# Fitting a nanobody to an SMI1/KNR4 family protein

An arginine on a helix near the end of the chain, long and positively charged, marks this site on an SMI1/KNR4 family protein from Agromyces. Beside it lies a helical face of small and hydrophobic side chains. The binder is a nanobody (VHH). All structures and binding effects here are computed, and none is measured.

Target: MNDEQSRSDGVAWAVLLERPELSTRPAATDAEVIAAEVELATSFPPQLRQLYLHTDGVFDRSGLWHVIWPLGDLLERNSGSAGERGAIAFGDDGTGNPFCVHRDGTVSYWSEIDAEHTFLSPDLTSFWTAWLRDDLPPH

Starting nanobody: EVQLVESGGGLVQAGGSLRLSCVASGITISGNIMAWYRQPPGNERDWVATIFDDTTAYADSVKGRFTVSRDNAKNTLYLQMNSLEPEDTATYYCWDYDNNIWGQGTLVTVSS

Backbone model:
Amino acid sequence: MNDEQSRSDGVAWAVLLERPELSTRPAATDAEVIAAEVELATSFPPQLRQLYLHTDGVFDRSGLWHVIWPLGDLLERNSGSAGERGAIAFGDDGTGNPFCVHRDGTVSYWSEIDAEHTFLSPDLTSFWTAWLRDDLPPH
Amino acid sequence: EVQLVESGGGLVQAGGSLRLSCVASGITISGNIMAWYRQPPGNERDWVATIFDDTTAYADSVKGRFTVSRDNAKNTLYLQMNSLEPEDTATYYCWDYDNNIWGQGTLVTVSS
């Protein structure tokens, strides 16, 4: 991924996250993202890195949990099978099945009962657009 | 066949105003993240403004002077530029983030 694509994703996140109906945490620093990558022993896909550089977590519509988890929660949340082969669980919608982003940038949800990923979106900004619009497939 | 076509550029005195248009054909822009960039002569392309639904964001250098908007019925993106300064001189480009498509650009020259 080159610098132009990273800047383009940052521009997209600005309008996808700077919305009055969202409750977002302050942005993470570059050092905090790097620390999380070290703890998880994997590199973040560029869109996930840019997301955290705009916010260190987003609350769900009820305000009771994070639909996008803070970096500080990722190690514990990725201790199970959902994070295999470099997939990173980064949030959930309160069902107990996490959303995951894969090395190729695709987004899925993980079913603990079925022990499998189900495709949700070709990339993270498209995933978040669908979430904002209540357009995600059933999961 | 898919195109973004900018218009409305020209020569304007400092302190003046211009409205740029970007008409899309072959795609519908209403649900997309759309942006304006500008390229000053001999320099790199700089981000100016972005719009998604009713949410907008602006570069610090243009905040309070520029307004991005769109008319979904006309499939058109706008940039209203007020209080223009000579450093606003550039070729202005319309960009569709979702499809990664650029327009050909329209030149704005701001004279002192």

Numbering runs sequentially along each chain, without an antibody scheme. Replacements are always in the nanobody, and each variant is built on and compared with the baseline, the best design so far.

## Gly31Asp

Problem: With Gly31Asp, is binding to the target tightened or loosened?

Solution: Seemingly neither, according to the prediction. Gly31 in CDR1 hydrogen-bonds through its backbone to target Arg133. Aspartate keeps that bond, packs against the arginine and adds a salt bridge. The charges match, but an exposed ion pair may gain little over contact with water. The baseline stays.

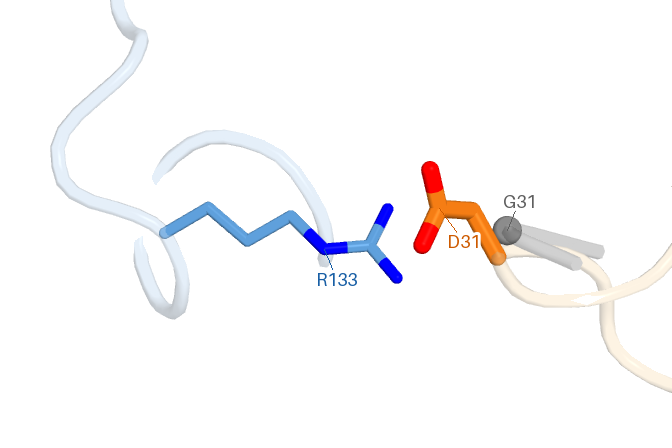
Gly31Asp beside target Arg133, with the old side chain gray, the new one orange and target residues blue. The close-ups each come from a single predicted structure, whose polar contacts are dashed; the text follows the consensus of the predictions, so the two can differ.

## Thr50Pro

Problem: Does Thr50Pro reduce binding to the target?

Solution: No, predicted binding increases. Both residues at this CDR2 position pack against target Val11 and Val15, while the nanobody's Ile33 loses touch with Val15. These contacts do not explain the gain, though proline's nonpolar ring may suit the valines and steady the backbone. This variant becomes the baseline.

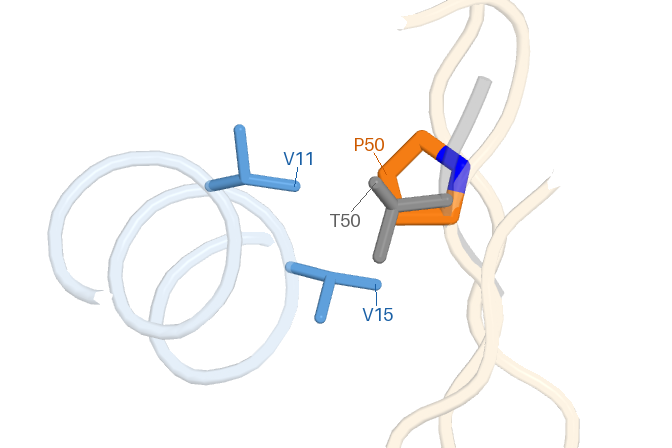
Thr50Pro with target Val11 and Val15.

## Asp53Glu + Trp95Arg + Tyr97Asn

Problem: Does Asp53Glu + Trp95Arg + Tyr97Asn sacrifice binding strength?

Solution: Yes, much predicted strength is sacrificed. In CDR2, Glu53 keeps aspartate's salt bridges to target Arg19 and Arg133. In CDR3, Arg95 trades tryptophan's packing on target Ser8 for a hydrogen bond. Tyr97 hydrogen-bonds to target Asp9, Gln47 and Thr125 and packs against Ala12 and Thr125, whereas the shorter Asn97 bonds only to Ser8. Losing the aromatic rings is a plausible cause, but no replacement is isolated. The baseline stays.

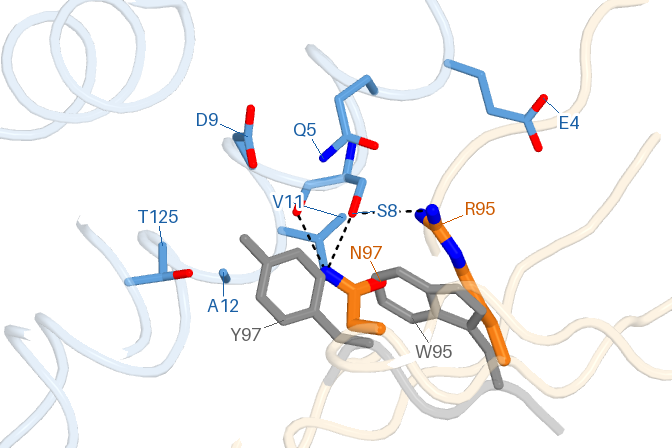
Trp95Arg + Tyr97Asn near target Ser8, Asp9, Ala12 and Thr125.

## Ile33Leu + Pro50Ile + Thr56Phe

Problem: With Ile33Leu + Pro50Ile + Thr56Phe, is binding tightened or loosened?

Solution: Greatly loosened, by the look of the prediction. In the baseline, Ile33 in CDR1 rests on target Ala12 and Leu16, Pro50 meets Val11 and Val15, and Thr56 in CDR2 grazes Val15 and Glu18. The variant cannot be placed reliably on the target, so its contacts are unknown. Reshaped or bulkier side chains may crowd this face. The variant is dropped.

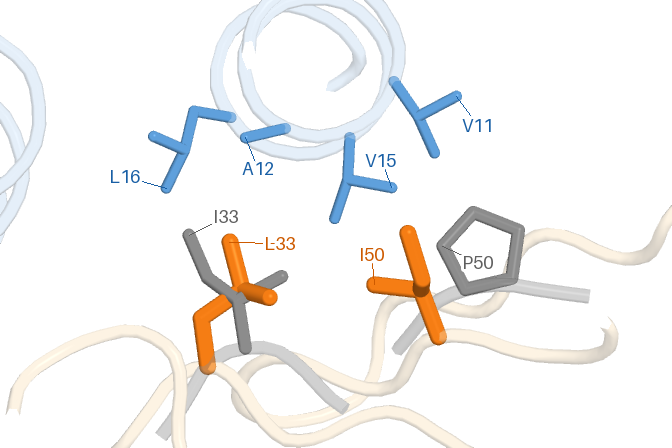
Ile33Leu + Pro50Ile with target Val11, Ala12, Val15 and Leu16.

## Ile33Pro

Problem: Does Ile33Pro reduce binding?

Solution: Yes, predicted binding falls sharply. Isoleucine's packing on target Ala12 and Leu16 gives way to an uncertain pose. Proline has less reach and no backbone amide hydrogen, so it may spoil both the fit and the local fold. Ile33 stays.

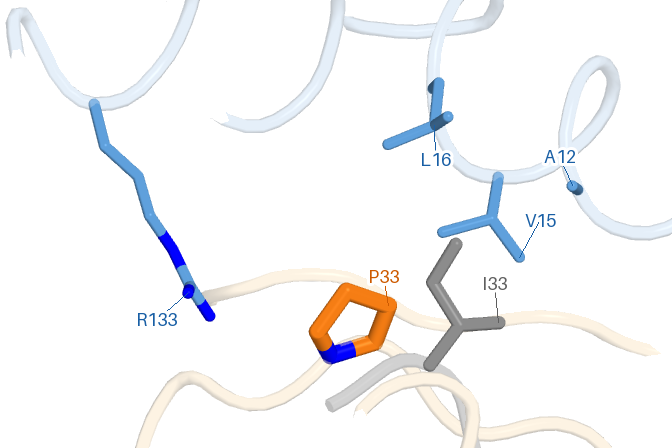
Ile33Pro near target Ala12, Val15 and Leu16.

## Phe52Trp

Problem: Does Phe52Trp sacrifice binding strength?

Solution: No, predicted strength is about preserved. Phe52 in CDR2 lies against target Val15, Leu16, Thr129, Leu132 and Arg133. Tryptophan keeps these contacts and reaches Arg19, but the nanobody's Asp53 loses its salt bridge to that arginine. The changes may offset each other. The baseline keeps phenylalanine.

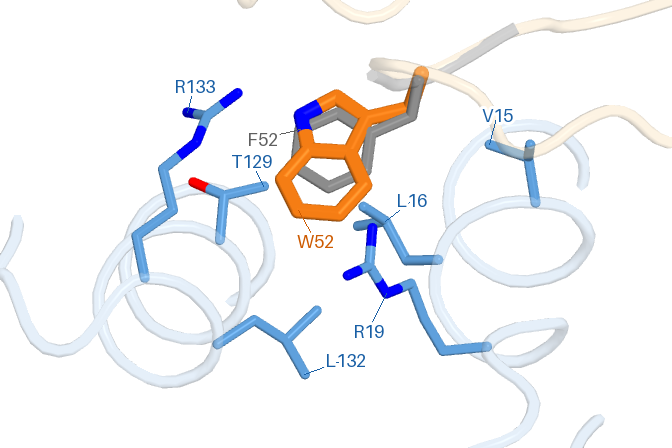
Phe52Trp among target Val15, Leu16, Arg19, Thr129, Leu132 and Arg133.

## Asp53Ala

Problem: With Asp53Ala, is binding tightened or loosened?

Solution: Much loosened, as modelled. Aspartate pairs with target Arg19 and Arg133, while alanine makes no lasting contact. The nanobody's Thr55 gains a hydrogen bond to Arg19, apparently a poor substitute for a negative charge between the arginines. Asp53 stays.

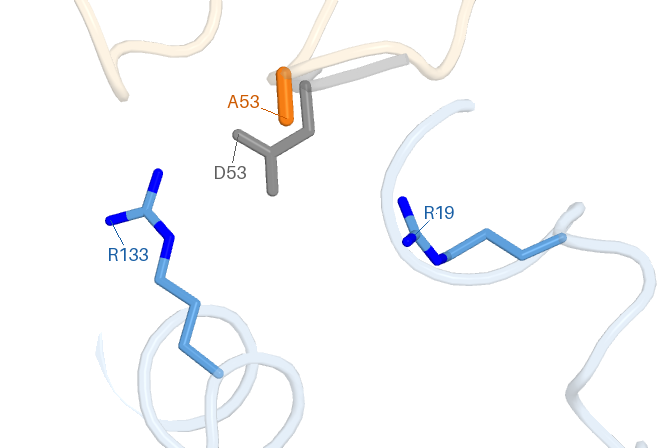
Asp53Ala with target Arg19 and Arg133.

## Ile33Leu

Problem: Does Ile33Leu alone reduce binding?

Solution: Yes, it greatly reduces predicted binding. Isoleucine packs on target Ala12 and Leu16, but with leucine no dependable pose emerges. The two are equally large and similarly hydrophobic, so isoleucine's shape, branched next to the backbone, probably matters. This replacement could by itself account for the earlier loss with Ile33Leu + Pro50Ile + Thr56Phe. The baseline stays.

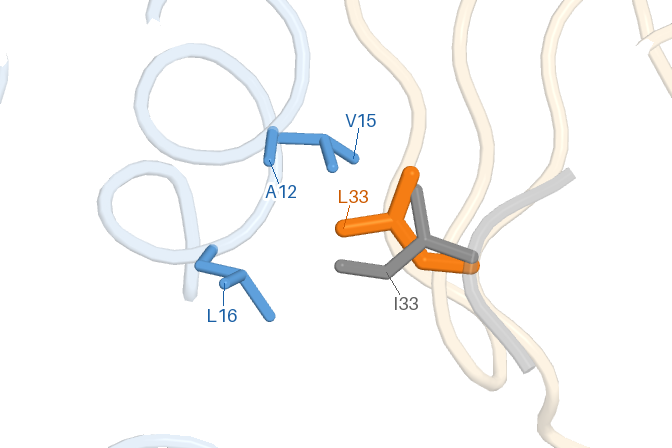
Ile33Leu beside target Ala12, Val15 and Leu16.

## Tyr97Ser

Problem: Does Tyr97Ser sacrifice binding strength?

Solution: Yes, the predicted sacrifice is large, and the pose becomes uncertain. Serine keeps a hydroxyl but lacks the ring that packs on target Ala12 and Thr125. It is probably also too short for tyrosine's hydrogen bonds to Asp9, Gln47 and Thr125. Tyr97 stays.

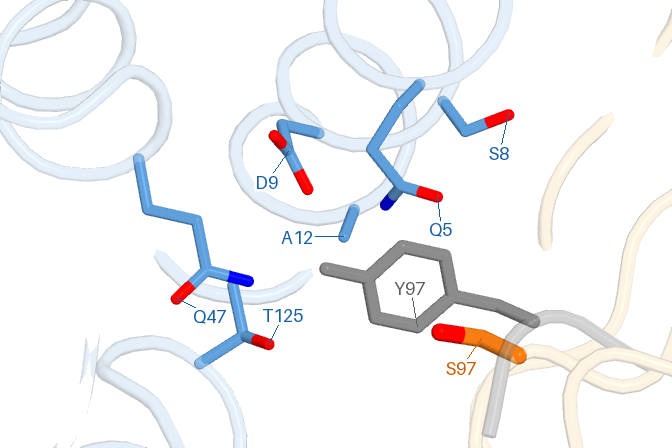
Tyr97Ser near target Asp9, Ala12, Gln47 and Thr125.

## Phe52Asp + Thr55Leu + Tyr97Leu

Problem: With Phe52Asp + Thr55Leu + Tyr97Leu, is binding tightened or loosened?

Solution: Greatly loosened in the prediction, with no trustworthy pose. Asp52 puts a charge where a ring meets target Val15, Leu16 and Leu132. Leu55 replaces a CDR2 threonine resting on target Val15 and Glu18, and Leu97 cannot make tyrosine's side-chain hydrogen bonds. Their separate effects are unknown, and the variant is dropped.

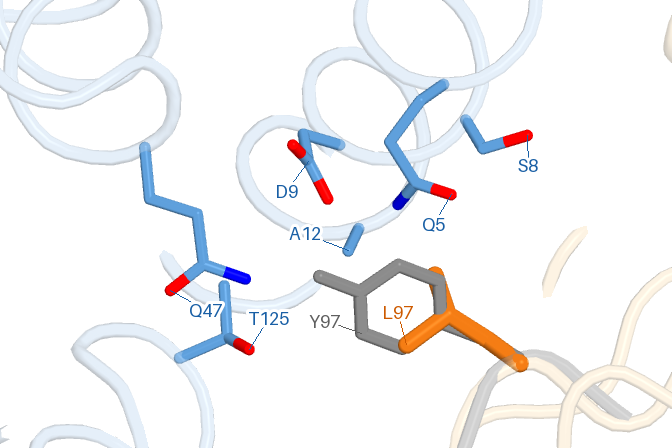
Tyr97Leu, with the variant laid onto the earlier design's pose, near target Asp9, Ala12, Gln47 and Thr125.

## Tyr97Asp

Problem: Does Tyr97Asp reduce binding?

Solution: Yes, it reduces predicted binding. Aspartate only brushes target Ala12 and Thr125 and loses tyrosine's hydrogen bonds, while the nanobody's Thr55 slips off target Glu18. Lost reach and ring packing again seem responsible, though the contacts do not show why aspartate costs less than serine. The baseline stays.

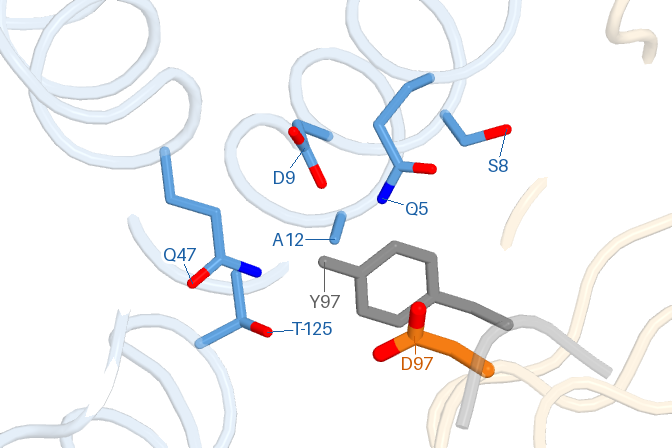
Tyr97Asp near target Asp9, Ala12, Gln47 and Thr125.

## Gly31Asp with Pro50 in place

Problem: Does Gly31Asp sacrifice binding strength on this baseline?

Solution: No, predicted strength improves. Like glycine, Asp31 makes just the backbone hydrogen bond to target Arg133, and the nanobody's Thr55 loses contact with target Glu18. The contacts leave the gain unexplained. Longer-range attraction to the arginine may help, but the earlier neutral result suggests that any benefit depends on context. This variant becomes the baseline.

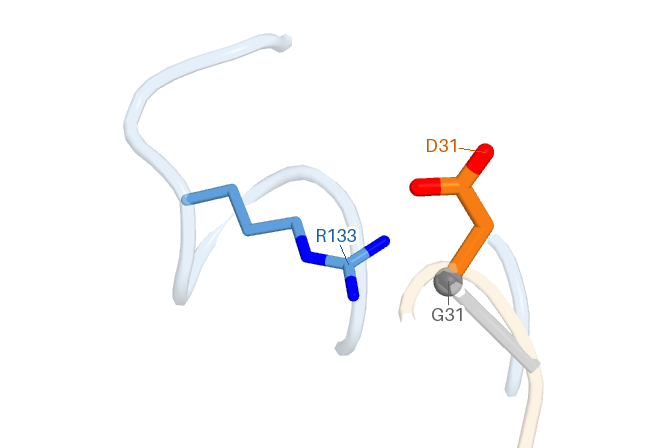
Gly31Asp with target Arg133.

## Ser30Gln + Phe52Trp + Thr55Leu

Problem: With Ser30Gln + Phe52Trp + Thr55Leu, is binding tightened or loosened?

Solution: Tightened, by the look of the model. Ser30 in CDR1 has a backbone hydrogen bond to target Arg133, which Gln30 merely grazes. Trp52 gives up phenylalanine's contact with target Val15 and gains Leu132, keeping Leu16, Thr129 and Arg133. Leu55 trades threonine's Val15 contact and Arg19 hydrogen bond for packing on target Leu16, Glu18 and Arg19.

Elsewhere in the nanobody, Ala57 settles on target Val15, and Asp31 swaps its backbone bond to Arg133 for a salt bridge. Broader nonpolar coverage may explain the gain, but no single replacement can take the credit. All three enter the baseline.

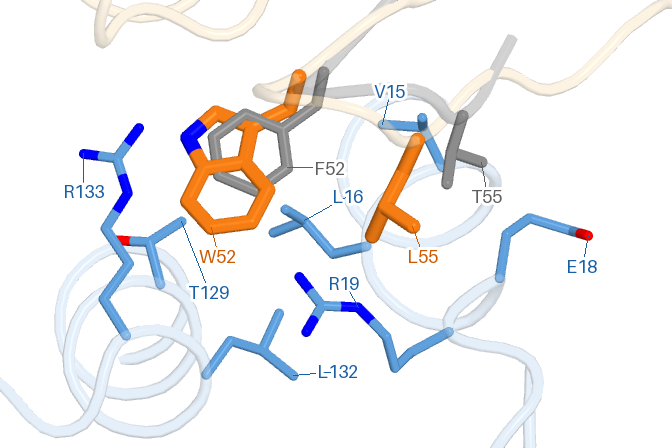
Phe52Trp + Thr55Leu with target Leu16, Glu18, Arg19, Thr129, Leu132 and Arg133.

## Pro50Val

Problem: Does Pro50Val reduce binding?

Solution: Yes, predicted binding drops steeply. Valine still packs on target Val11 and Val15, but the nanobody's Leu55 loses target Leu16. Since both valine and threonine trail proline, its backbone constraint may matter more than hydrophobicity, perhaps by positioning CDR2. Pro50 stays.

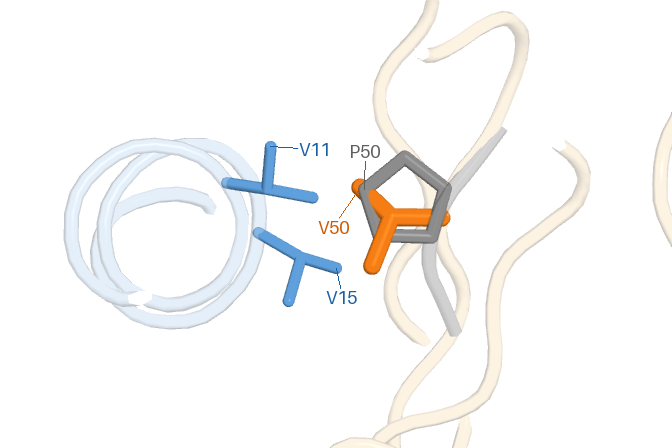
Pro50Val with target Val11 and Val15.

## Asp31Glu

Problem: Does Asp31Glu sacrifice binding strength?

Solution: No, computed strength is roughly preserved. Glutamate loses aspartate's packing against target Arg133 but keeps the salt bridge. The flexible arginine can presumably meet an acid of either length. The baseline keeps Asp31.

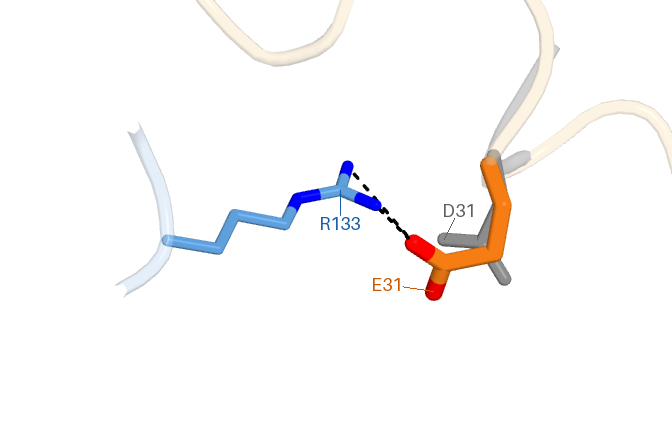
Asp31Glu with target Arg133.

## Trp52Ser + Asp53Trp + Tyr97Lys

Problem: With Trp52Ser + Asp53Trp + Tyr97Lys, is binding tightened or loosened?

Solution: Far looser, the prediction suggests, and no pose is convincing. Ser52 removes the ring on target Leu16, Thr129, Leu132 and Arg133, and Trp53 removes a charge partner for Arg133. Lys97 substitutes a flexible cation for the ring on target Ser8, Ala12 and Thr125. Any of these could hurt, and the variant is dropped.

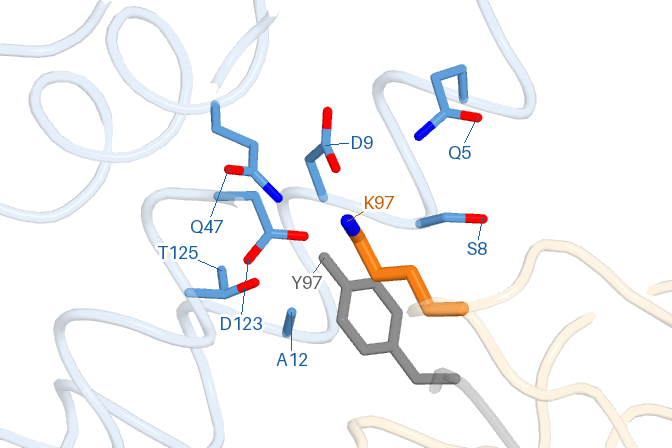
Tyr97Lys near target Ser8, Asp9, Ala12, Gln47 and Thr125.

## Asp53Glu + Leu55Pro + Thr56Phe

Problem: Does Asp53Glu + Leu55Pro + Thr56Phe reduce binding?

Solution: Yes, it reduces predicted binding by a wide margin. Glu53 keeps the salt bridge to target Arg133 and adds Arg19. Phe56 packs on target Glu18, Arg19 and Pro20, where threonine only skims Val15 and Glu18. Pro55, however, loses leucine's hold on Leu16, Glu18 and Arg19.

The nanobody's Ile33 and Trp52 gain target Val15, and Trp52 also reaches Arg19. Meanwhile its Ala57 leaves Val15, and its framework Glu44 loses a salt bridge to target Arg7. Proline may distort CDR2, though the cause is not isolated. The baseline stays.

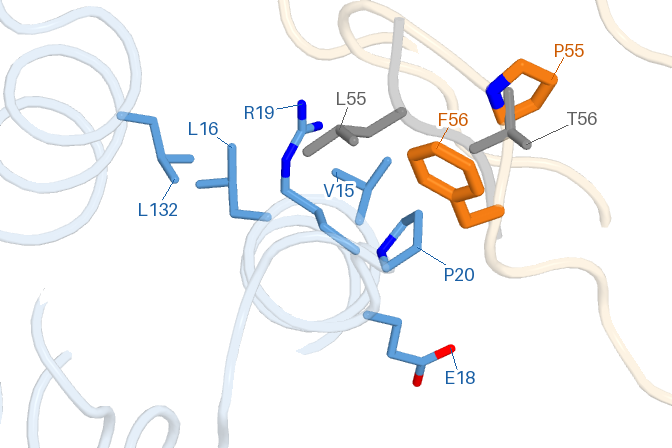
Leu55Pro + Thr56Phe near target Leu16, Glu18, Arg19 and Pro20.

## The resulting design

The best design overall carries Ser30Gln + Gly31Asp + Thr50Pro + Phe52Trp + Thr55Leu. Its predicted binding is far better than the starting nanobody's, and its interface is modelled with confidence.

Final nanobody: EVQLVESGGGLVQAGGSLRLSCVASGITIQDNIMAWYRQPPGNERDWVAPIWDDLTAYADSVKGRFTVSRDNAKNTLYLQMNSLEPEDTATYYCWDYDNNIWGQGTLVTVSS

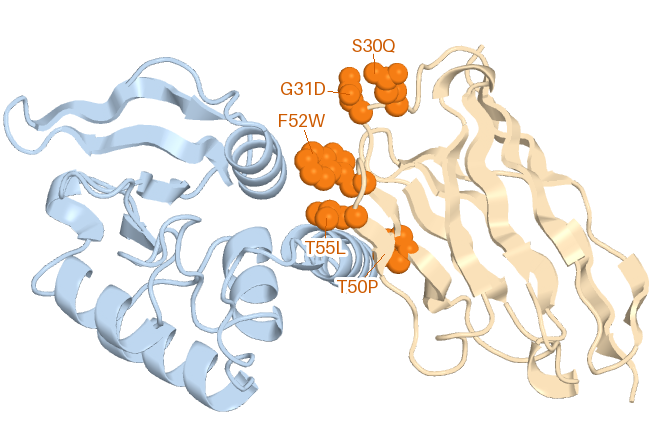
The whole final complex, with the target pale blue, the nanobody pale orange and side chains that differ from the start as orange spheres.

## What this target wants from a binder

On the target's nonpolar face, the predictions favor precise shapes: Ile33 against target Ala12 and Leu16, and Pro50 against target Val11 and Val15. Position 52 suits an aromatic ring, phenylalanine or tryptophan, between target Leu16, Thr129, Leu132 and Arg133. Leu55 extends the packing, though its benefit appears only alongside other replacements.

In CDR3, they favor Tyr97, whose ring packs on the target while the residue hydrogen-bonds to Asp9, Gln47 and Thr125. The nanobody's Trp95 and framework Trp47 cover target Ser8 and Val11, respectively, though neither is tested alone.

Around the target's arginines, they favor acids. Asp53 facing Arg133 has the strongest support, and position 31 accepts aspartate or glutamate. The final model also pairs the nanobody's Asp54 with target Arg19 and its Glu44 with target Arg7.

The predictions argue against leucine or proline at position 33, valine at 50, stripping the charge from 53 and shortening Tyr97. Even a replacement that looks conservative, or one that keeps its own contacts, can weaken predicted binding substantially.